# A minibinder interface with ribosome-binding factor A

The target, ribosome-binding factor A from an Elusimicrobiota bacterium: MLSNCREIMKTSPYTRAQRIKSLLHREIAKLLYSMKDPRATNVTITEVKLSADLRDATVYYTVYDKNSLEQVKQMFESSKGYIRSKIAEKLALKHAIQLHFVFDKFLERSTNVLFILDKIKNEKDKR

The starting minibinder: MSDLDRALLDFAIDVYENGSSKEMVRRNKREIIREARRSGIGSDEAEVDHMMDYIIREALKMQ

Backbone model:
Amino acid sequence: MLSNCREIMKTSPYTRAQRIKSLLHREIAKLLYSMKDPRATNVTITEVKLSADLRDATVYYTVYDKNSLEQVKQMFESSKGYIRSKIAEKLALKHAIQLHFVFDKFLERSTNVLFILDKIKNEKDKR
Amino acid sequence: MSDLDRALLDFAIDVYENGSSKEMVRRNKREIIREARRSGIGSDEAEVDHMMDYIIREALKMQ
Repeated sequence: MLSNCREIMKTSPYTRAQRIKSLLHREIAKLLYSMKDPRATNVTITEVKLSADLRDATVYYTVYDKNSLEQVKQMFESSKGYIRSKIAEKLALKHAIQLHFVFDKFLERSTNVLFILDKIKNEKDKR
Repeated sequence: MSDLDRALLDFAIDVYENGSSKEMVRRNKREIIREARRSGIGSDEAEVDHMMDYIIREALKMQ
């Protein structure tokens, strides 16, 4: 009964939002790559969060070279309209989703914390 | 390790060992916001929520 609860949740109406999140993540990453913009080459999309009304998406990203962060921000500002338009075309949505690009400033710190947790876990698993 | 890093690690361990509940997340969020401000990072609630959601997902995967 409880295990079937999780399977039912996967097929619920909310799965449309999860599908849109996944499509946004993949299609934005592909588009950045295809743009051949030097400012985009060290950008990684880390997560997409979608508003409940499906009208706004927050696109979290990180950069390999922190010195390029301002150039990356400028690239997103100059390309936002183009990206929004191409994504709306691919998703065939009635309303283009408004994109908000946000640098993921906690990613490195969080990853380090999770690495420490993994070490603690592995120490407990040893004999 | 900074006070912020310790607050984040304590949260991650709690999630790994006990899962997440709304009360536990709320309590830890207050502490994390406090420590982020003390560190000069200055984070809004949405950024903290994003970070905590990431930690929850990854810590639960480790179970």

The site comprised a target helix running through Leu107 to Lys124, the preceding loop from Asp104 to Phe106, and neighbouring strands bearing Glu47, Lys49 and Tyr60. The binder faced it with its first and third helices and a loop. All structures and binding outcomes described here were predicted computationally, and none was measured in an assay. Each candidate carried one substitution and was compared with its parent, the best design up to that point.

## The first helix of the binder

Leu8Tyr replaced a binder leucine that lay against target Arg109 and Val113. Predicted affinity was much lower, and the starting design remained the parent. The candidate could not be placed on the target with confidence, so its contacts are unknown. A rigid ring with a polar tip may have been too large for the space beside the target helix.

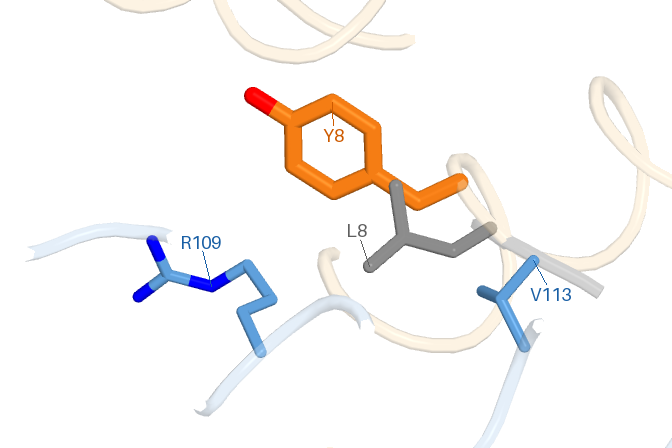
Leu8Tyr beside target Arg109 and Val113, with the old side chain in gray, the new one in orange and target residues in blue. Each close-up shows one of several predicted models, with close polar atoms joined by dashes; only those that persist from model to model count as bonds in the text.

Ala12Ile enlarged a residue that only grazed target Val113 and Leu117. This was predicted to be severely damaging and was discarded. Isoleucine reached both residues and also target Leu114, so added hydrophobic contact did not ensure a better design. Its bulk probably interfered with the close approach of the helices.

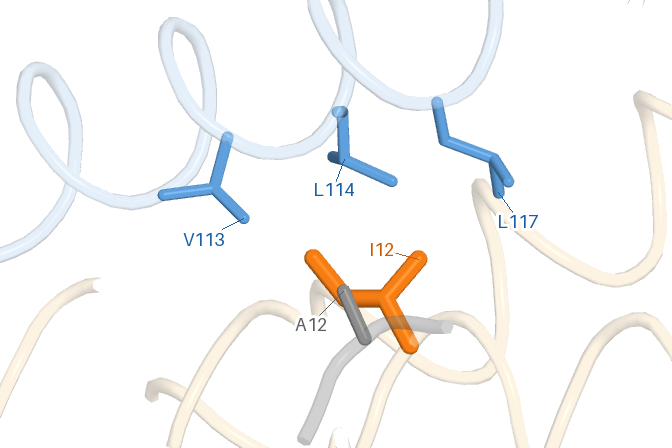
Ala12Ile with target Val113, Leu114 and Leu117.

Leu4Phe altered a leucine that rested on target Arg109. The predicted effect was positive, and this candidate became the parent. Phenylalanine touched target Phe106 as well as Arg109, although binder Ser2 lost its hydrogen bond to that arginine and binder Asp5 and Leu8 no longer packed against it. An aromatic ring can pair with both another ring and the flat, charged end of arginine, which may have outweighed those losses.

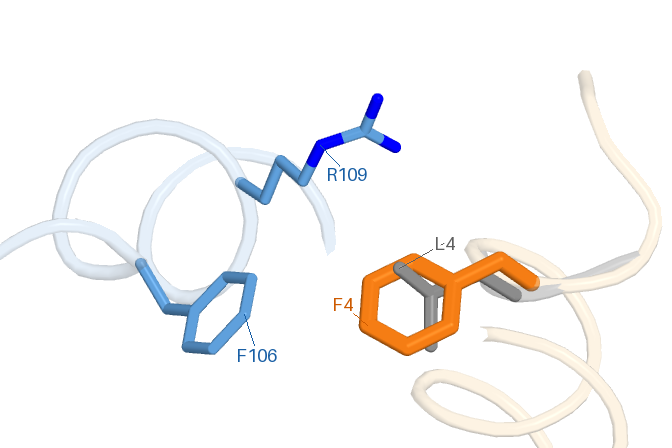
Leu4Phe with target Phe106 and Arg109.

## The third helix and the margins of the site

His50Ile removed a histidine that contacted target Glu47, Lys49 and Tyr60 and formed a hydrogen bond with target Asp104. Predicted affinity was far lower, and the histidine was kept. Isoleucine preserved the packing but could not supply the hydrogen bond. The salt bridge from binder Asp53 to target Lys49 also disappeared, as did a hydrogen bond that binder Tyr54 made to target Thr111 in the parent. A nonpolar side chain seemed poorly suited to this charged patch.

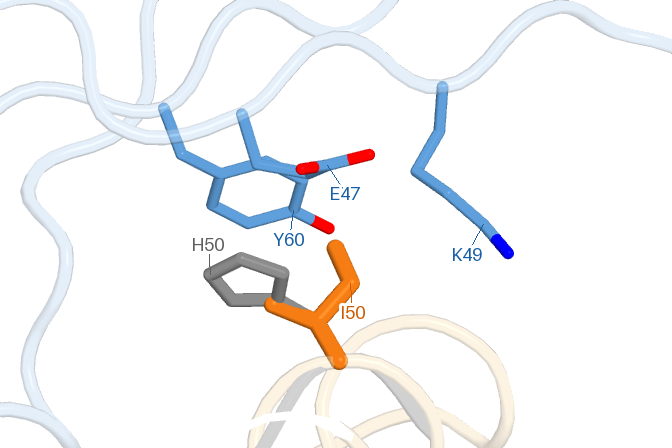
His50Ile near target Glu47, Lys49 and Tyr60, with the old binder laid onto the new pose.

Glu58Val exchanged a glutamate lying against target Leu114 for a small hydrophobic residue. It was predicted to be tolerated, but offered no gain and was not adopted. Valine made the same contact, suggesting that the carbon atoms of glutamate mattered more here than its charge.

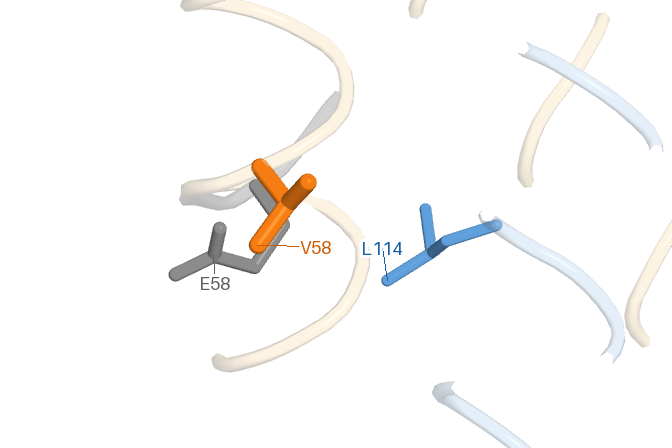
Glu58Val beside target Leu114.

Arg57Lys changed the binder's side of a salt bridge with target Glu47. Predicted affinity was about the same, and the parent stood. Lysine maintained the bridge, so either positive group appeared adequate. The bond between binder Tyr54 and target Thr111 was lost here too, without evident cost.

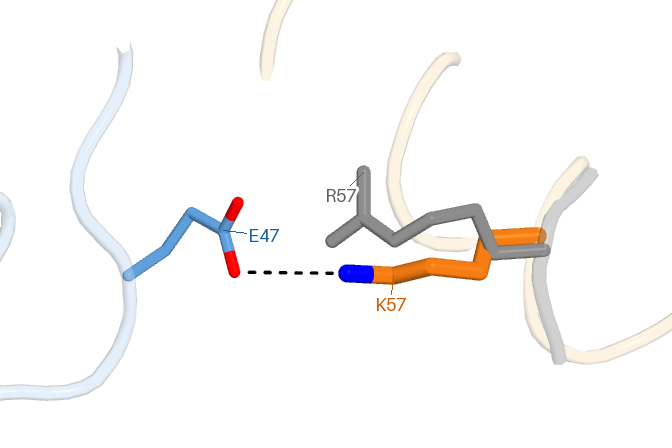
Arg57Lys with target Glu47.

Glu17Asp shortened a first-helix residue that had paired with target Lys124 in the starting design but only brushed it in the parent. The predicted effect was neutral, so glutamate stayed. Aspartate had no stable contact with the target, implying that this peripheral interaction contributed little.

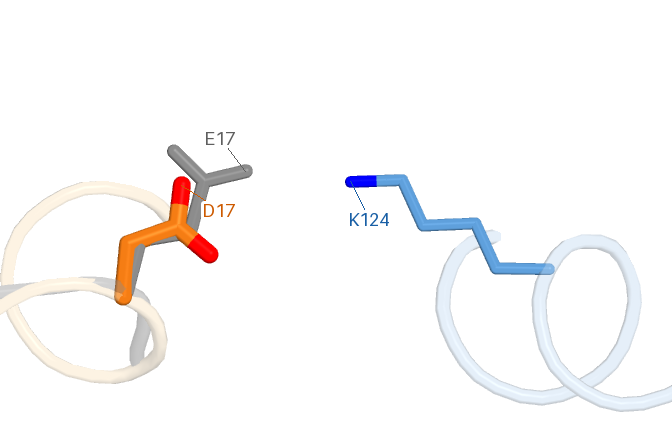
Glu17Asp near target Lys124.

His50Trp placed a larger ring where histidine bonded to target Asp104 and touched target Glu47, Lys49 and Tyr60. The predicted effect was strongly negative, and the candidate was set aside. Tryptophan packed only against target Glu47, while binder Arg57 lost its bridge to that residue and binder Tyr54 its bond to target Thr111. Although tryptophan can donate a hydrogen bond, it made none to Asp104, perhaps because its larger ring could not sit as histidine did.

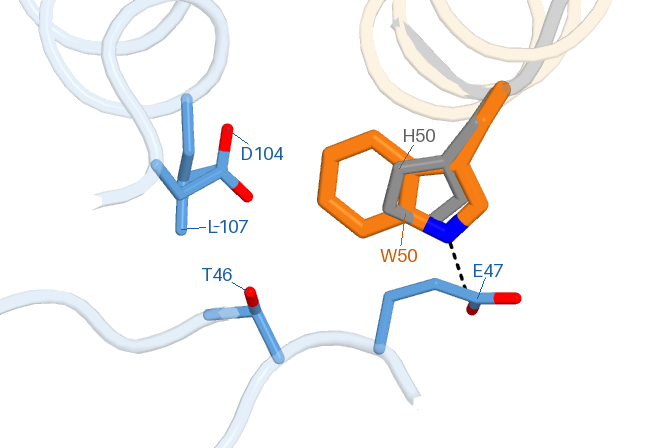
His50Trp among target Thr46, Glu47, Asp104 and Leu107, with the old binder laid onto the new pose.

## Contacts along the target loop and helix

Met51Gly deleted a side chain that packed against target Phe106. This was predicted to be highly damaging, and methionine was retained. Glycine scarcely reached target Phe106 and Ser110, and the bond from binder Tyr54 to target Thr111 was absent. New contacts, from binder Val48 to Phe106 and binder Leu8 to target Arg109, did not compensate. The substitution probably left a cavity, and glycine may also have destabilized the third helix.

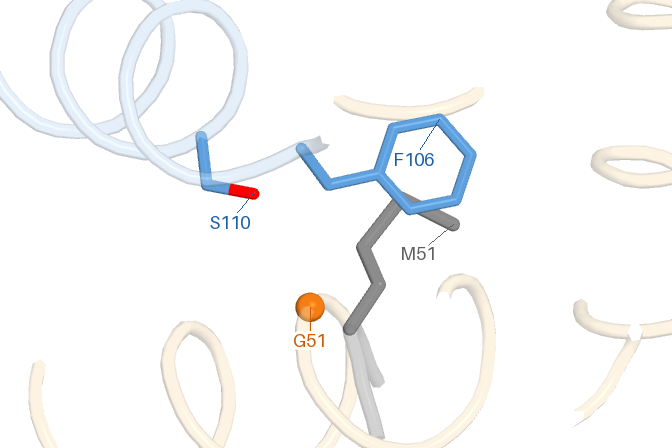
Met51Gly with target Phe106 and Ser110.

Phe4Ser put a small polar residue in place of the ring that contacted target Phe106 and Arg109. Predicted affinity was much lower, so Phe4 remained. No reliable binding arrangement emerged. The order of phenylalanine, then leucine, then serine suggested that this position depended on a broad nonpolar surface.

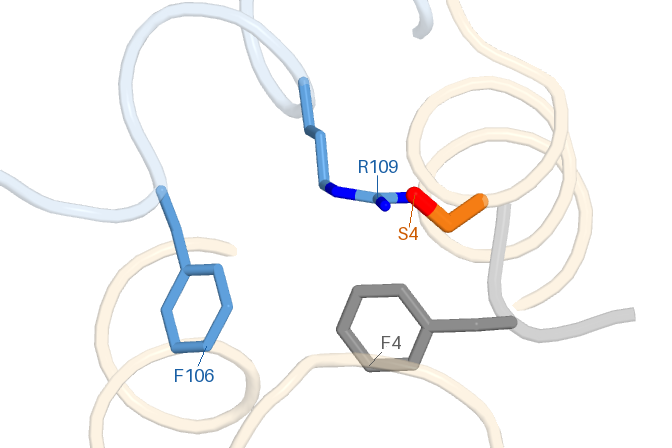
Phe4Ser near target Phe106 and Arg109, with the variant laid onto the earlier design's pose.

Tyr16Ala removed a ring lying against target Leu117 and Lys121. The substitution was predicted to be tolerated, though it did not displace the parent. Alanine still touched Leu117, and the lost contact with the flexible lysine was apparently dispensable.

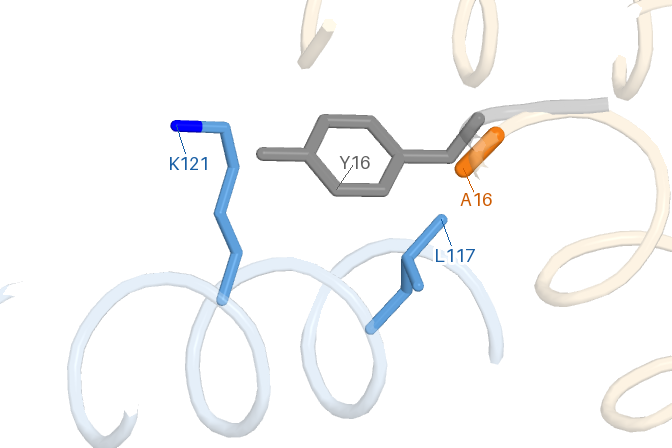
Tyr16Ala with target Leu117 and Lys121.

Met62Phe altered a residue that touched target Leu114, Leu117 and Asp118 and bonded to target Lys121 through its backbone. Predicted affinity was essentially unchanged, and methionine stayed. Phenylalanine packed against all four without the hydrogen bond. The end of the third helix seemed to have room for either hydrophobic shape.

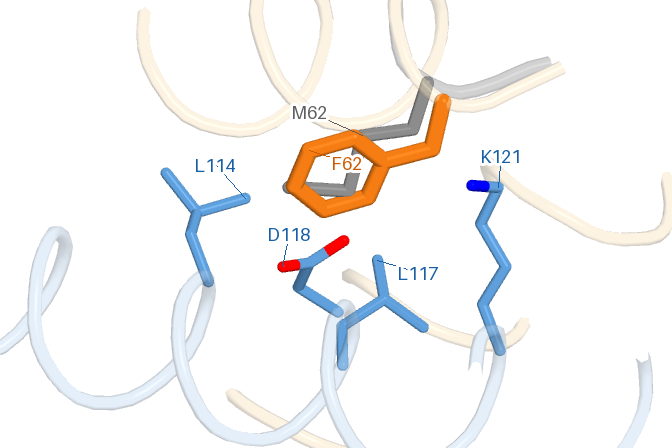
Met62Phe with target Leu114, Leu117, Asp118 and Lys121.

Ser43Ala removed the hydroxyl from a binder loop residue adjoining target Phe106. The predicted effect was negligible, and the parent was kept. Alanine preserved the contact, which evidently did not need a polar group.

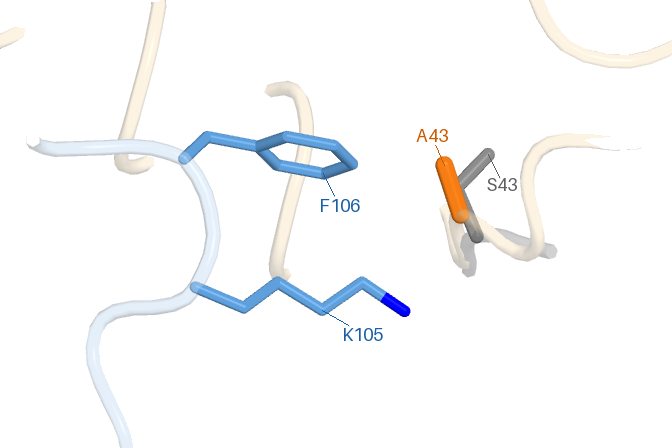
Ser43Ala near target Lys105 and Phe106.

Ala12Met introduced a long, flexible side chain where alanine lightly touched target Val113 and Leu117. Predicted affinity was lower, and the substitution was dropped. Methionine contacted target Val113, Leu114 and Leu117, but binder Tyr54 lost its packing with Leu114 and binder Ile55 with target Ser110. As with isoleucine, crowding was the likely cause, perhaps eased here by methionine's flexibility.

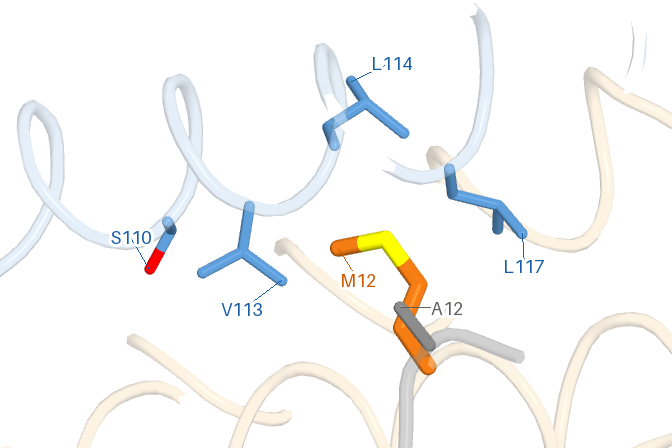
Ala12Met among target Ser110, Val113, Leu114 and Leu117.

## The charged patch around target Glu47 and Asp104

His50Leu substituted an aliphatic residue of similar size for the histidine that linked target Asp104 with target Glu47, Lys49 and Tyr60. The predicted effect was strongly negative, and His50 was retained. Leucine touched only Glu47 and Tyr60, and binder Tyr54 again lost its bond to target Thr111. Isoleucine, tryptophan and leucine all lacked the bond to Asp104, pointing to a need for a compact, well-placed hydrogen-bond donor.

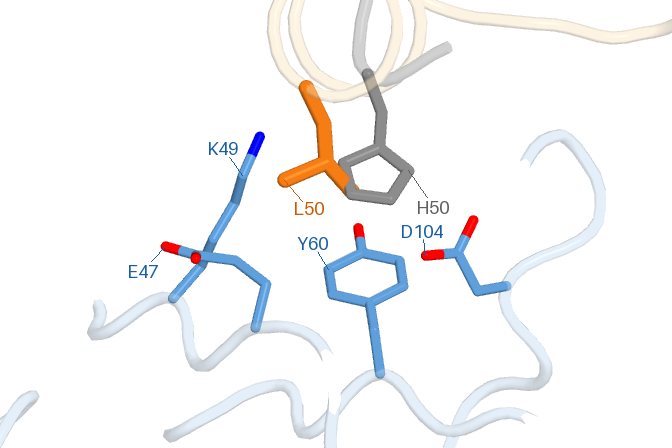
His50Leu with target Glu47, Lys49, Tyr60 and Asp104.

Tyr54Arg replaced a tyrosine that packed against target Leu107, Ser110 and Leu114 and bonded to target Thr111. This was predicted to be advantageous, and the candidate, still carrying Phe4, became the parent. Arginine gave up Leu114 and Thr111 but formed salt bridges with target Glu47 and Asp104, hydrogen-bonded to Ser110 and stayed against Leu107. Binder Leu8 also regained contact with target Arg109. The long side chain probably succeeded by bringing a positive charge to two acidic residues while preserving some nonpolar packing.

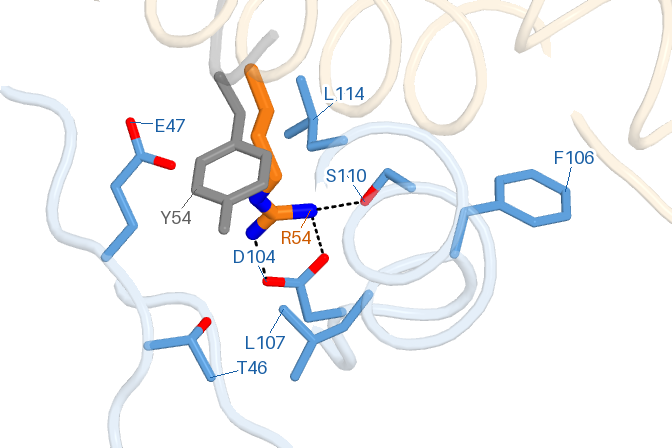
Tyr54Arg with target Glu47, Asp104, Leu107, Ser110 and Leu114.

## The loops and second helix of the binder

Gly42Asp added an acidic side chain to a loop residue whose backbone bonded to target Lys105. Predicted affinity was similar, so glycine stayed. Aspartate kept the bond and added a salt bridge to the same lysine, while binder Leu8 lost contact with target Arg109. The bridge may have gained little because water competes for exposed charges.

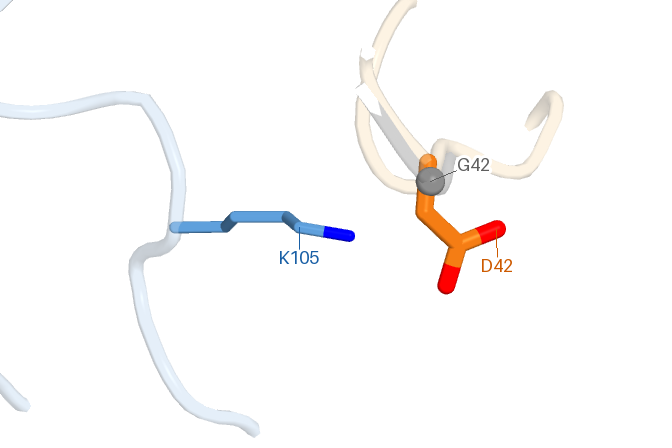
Gly42Asp beside target Lys105.

Ser21Gly changed a loop residue with no persistent target contact. It was predicted to be tolerated and was not carried forward. Glycine was likewise clear of the target. Binder Arg54 lost its hydrogen bond to target Ser110, suggesting that this bond was not essential.

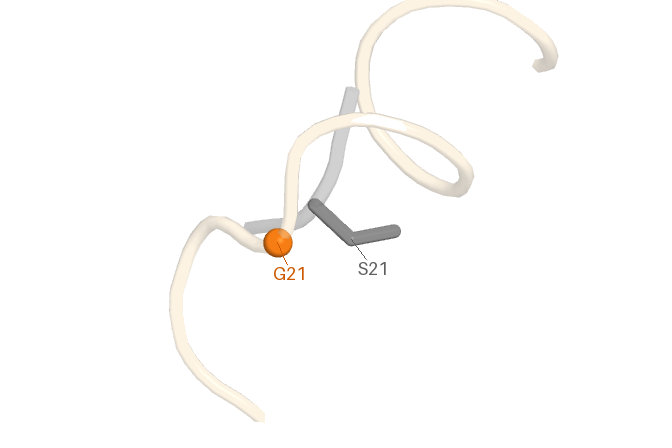
Ser21Gly, with no target residue close enough to be drawn.

Ile33Met altered a second-helix residue away from the interface. The predicted effect was neutral, leaving the parent in place. Methionine made no lasting target contact either. Binder Leu8 lost its packing with target Arg109, a change the local contacts did not explain.

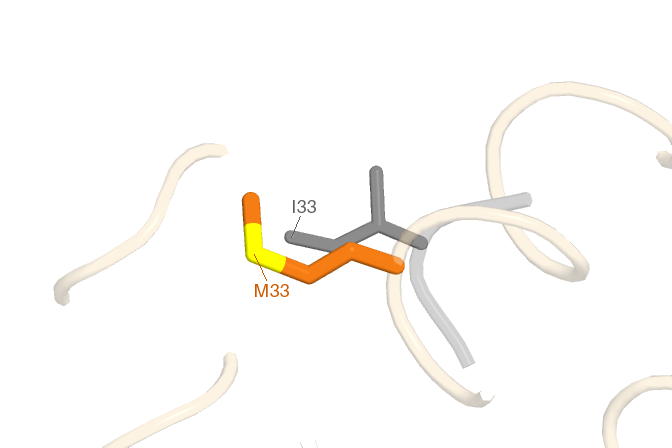
Ile33Met, which has no target residue near enough to show.

## The resulting design and the preferences of the target

The best design carried Leu4Phe + Tyr54Arg. Its predicted affinity was much higher than that of the starting design, and its interface was modelled with confidence.

Its sequence: MSDFDRALLDFAIDVYENGSSKEMVRRNKREIIREARRSGIGSDEAEVDHMMDRIIREALKMQ

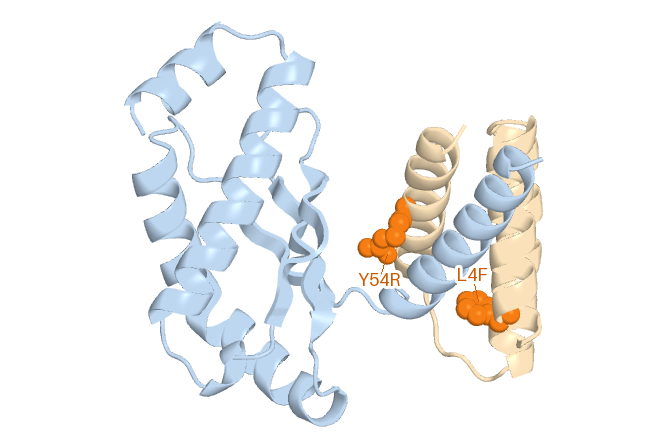
The whole final complex, with the target in pale blue, the binder in pale orange and the side chains that differ from the start as orange spheres.

The predictions favored substantial nonpolar side chains around target Phe106: an aromatic ring at binder position 4, also touching target Arg109, and methionine at position 51. Shrinking either to serine or glycine, respectively, was predicted to be very costly. Against the target helix near Val113, they favored leucine over tyrosine at binder position 8 and a small alanine at position 12, where extra bulk should be avoided.

The patch around target Glu47 and Asp104 called for polar partners. Histidine at binder position 50 was preferred to every hydrophobic replacement tried, arginine at 54 bridged both acids, and either arginine or lysine served at 57. Binder positions 16, 17, 42, 43, 58 and 62 accepted the substitutions tried, as did the noncontacting positions 21 and 33. Overall, the models favored covering target Phe106 and complementing the acidic patch without crowding the target helix.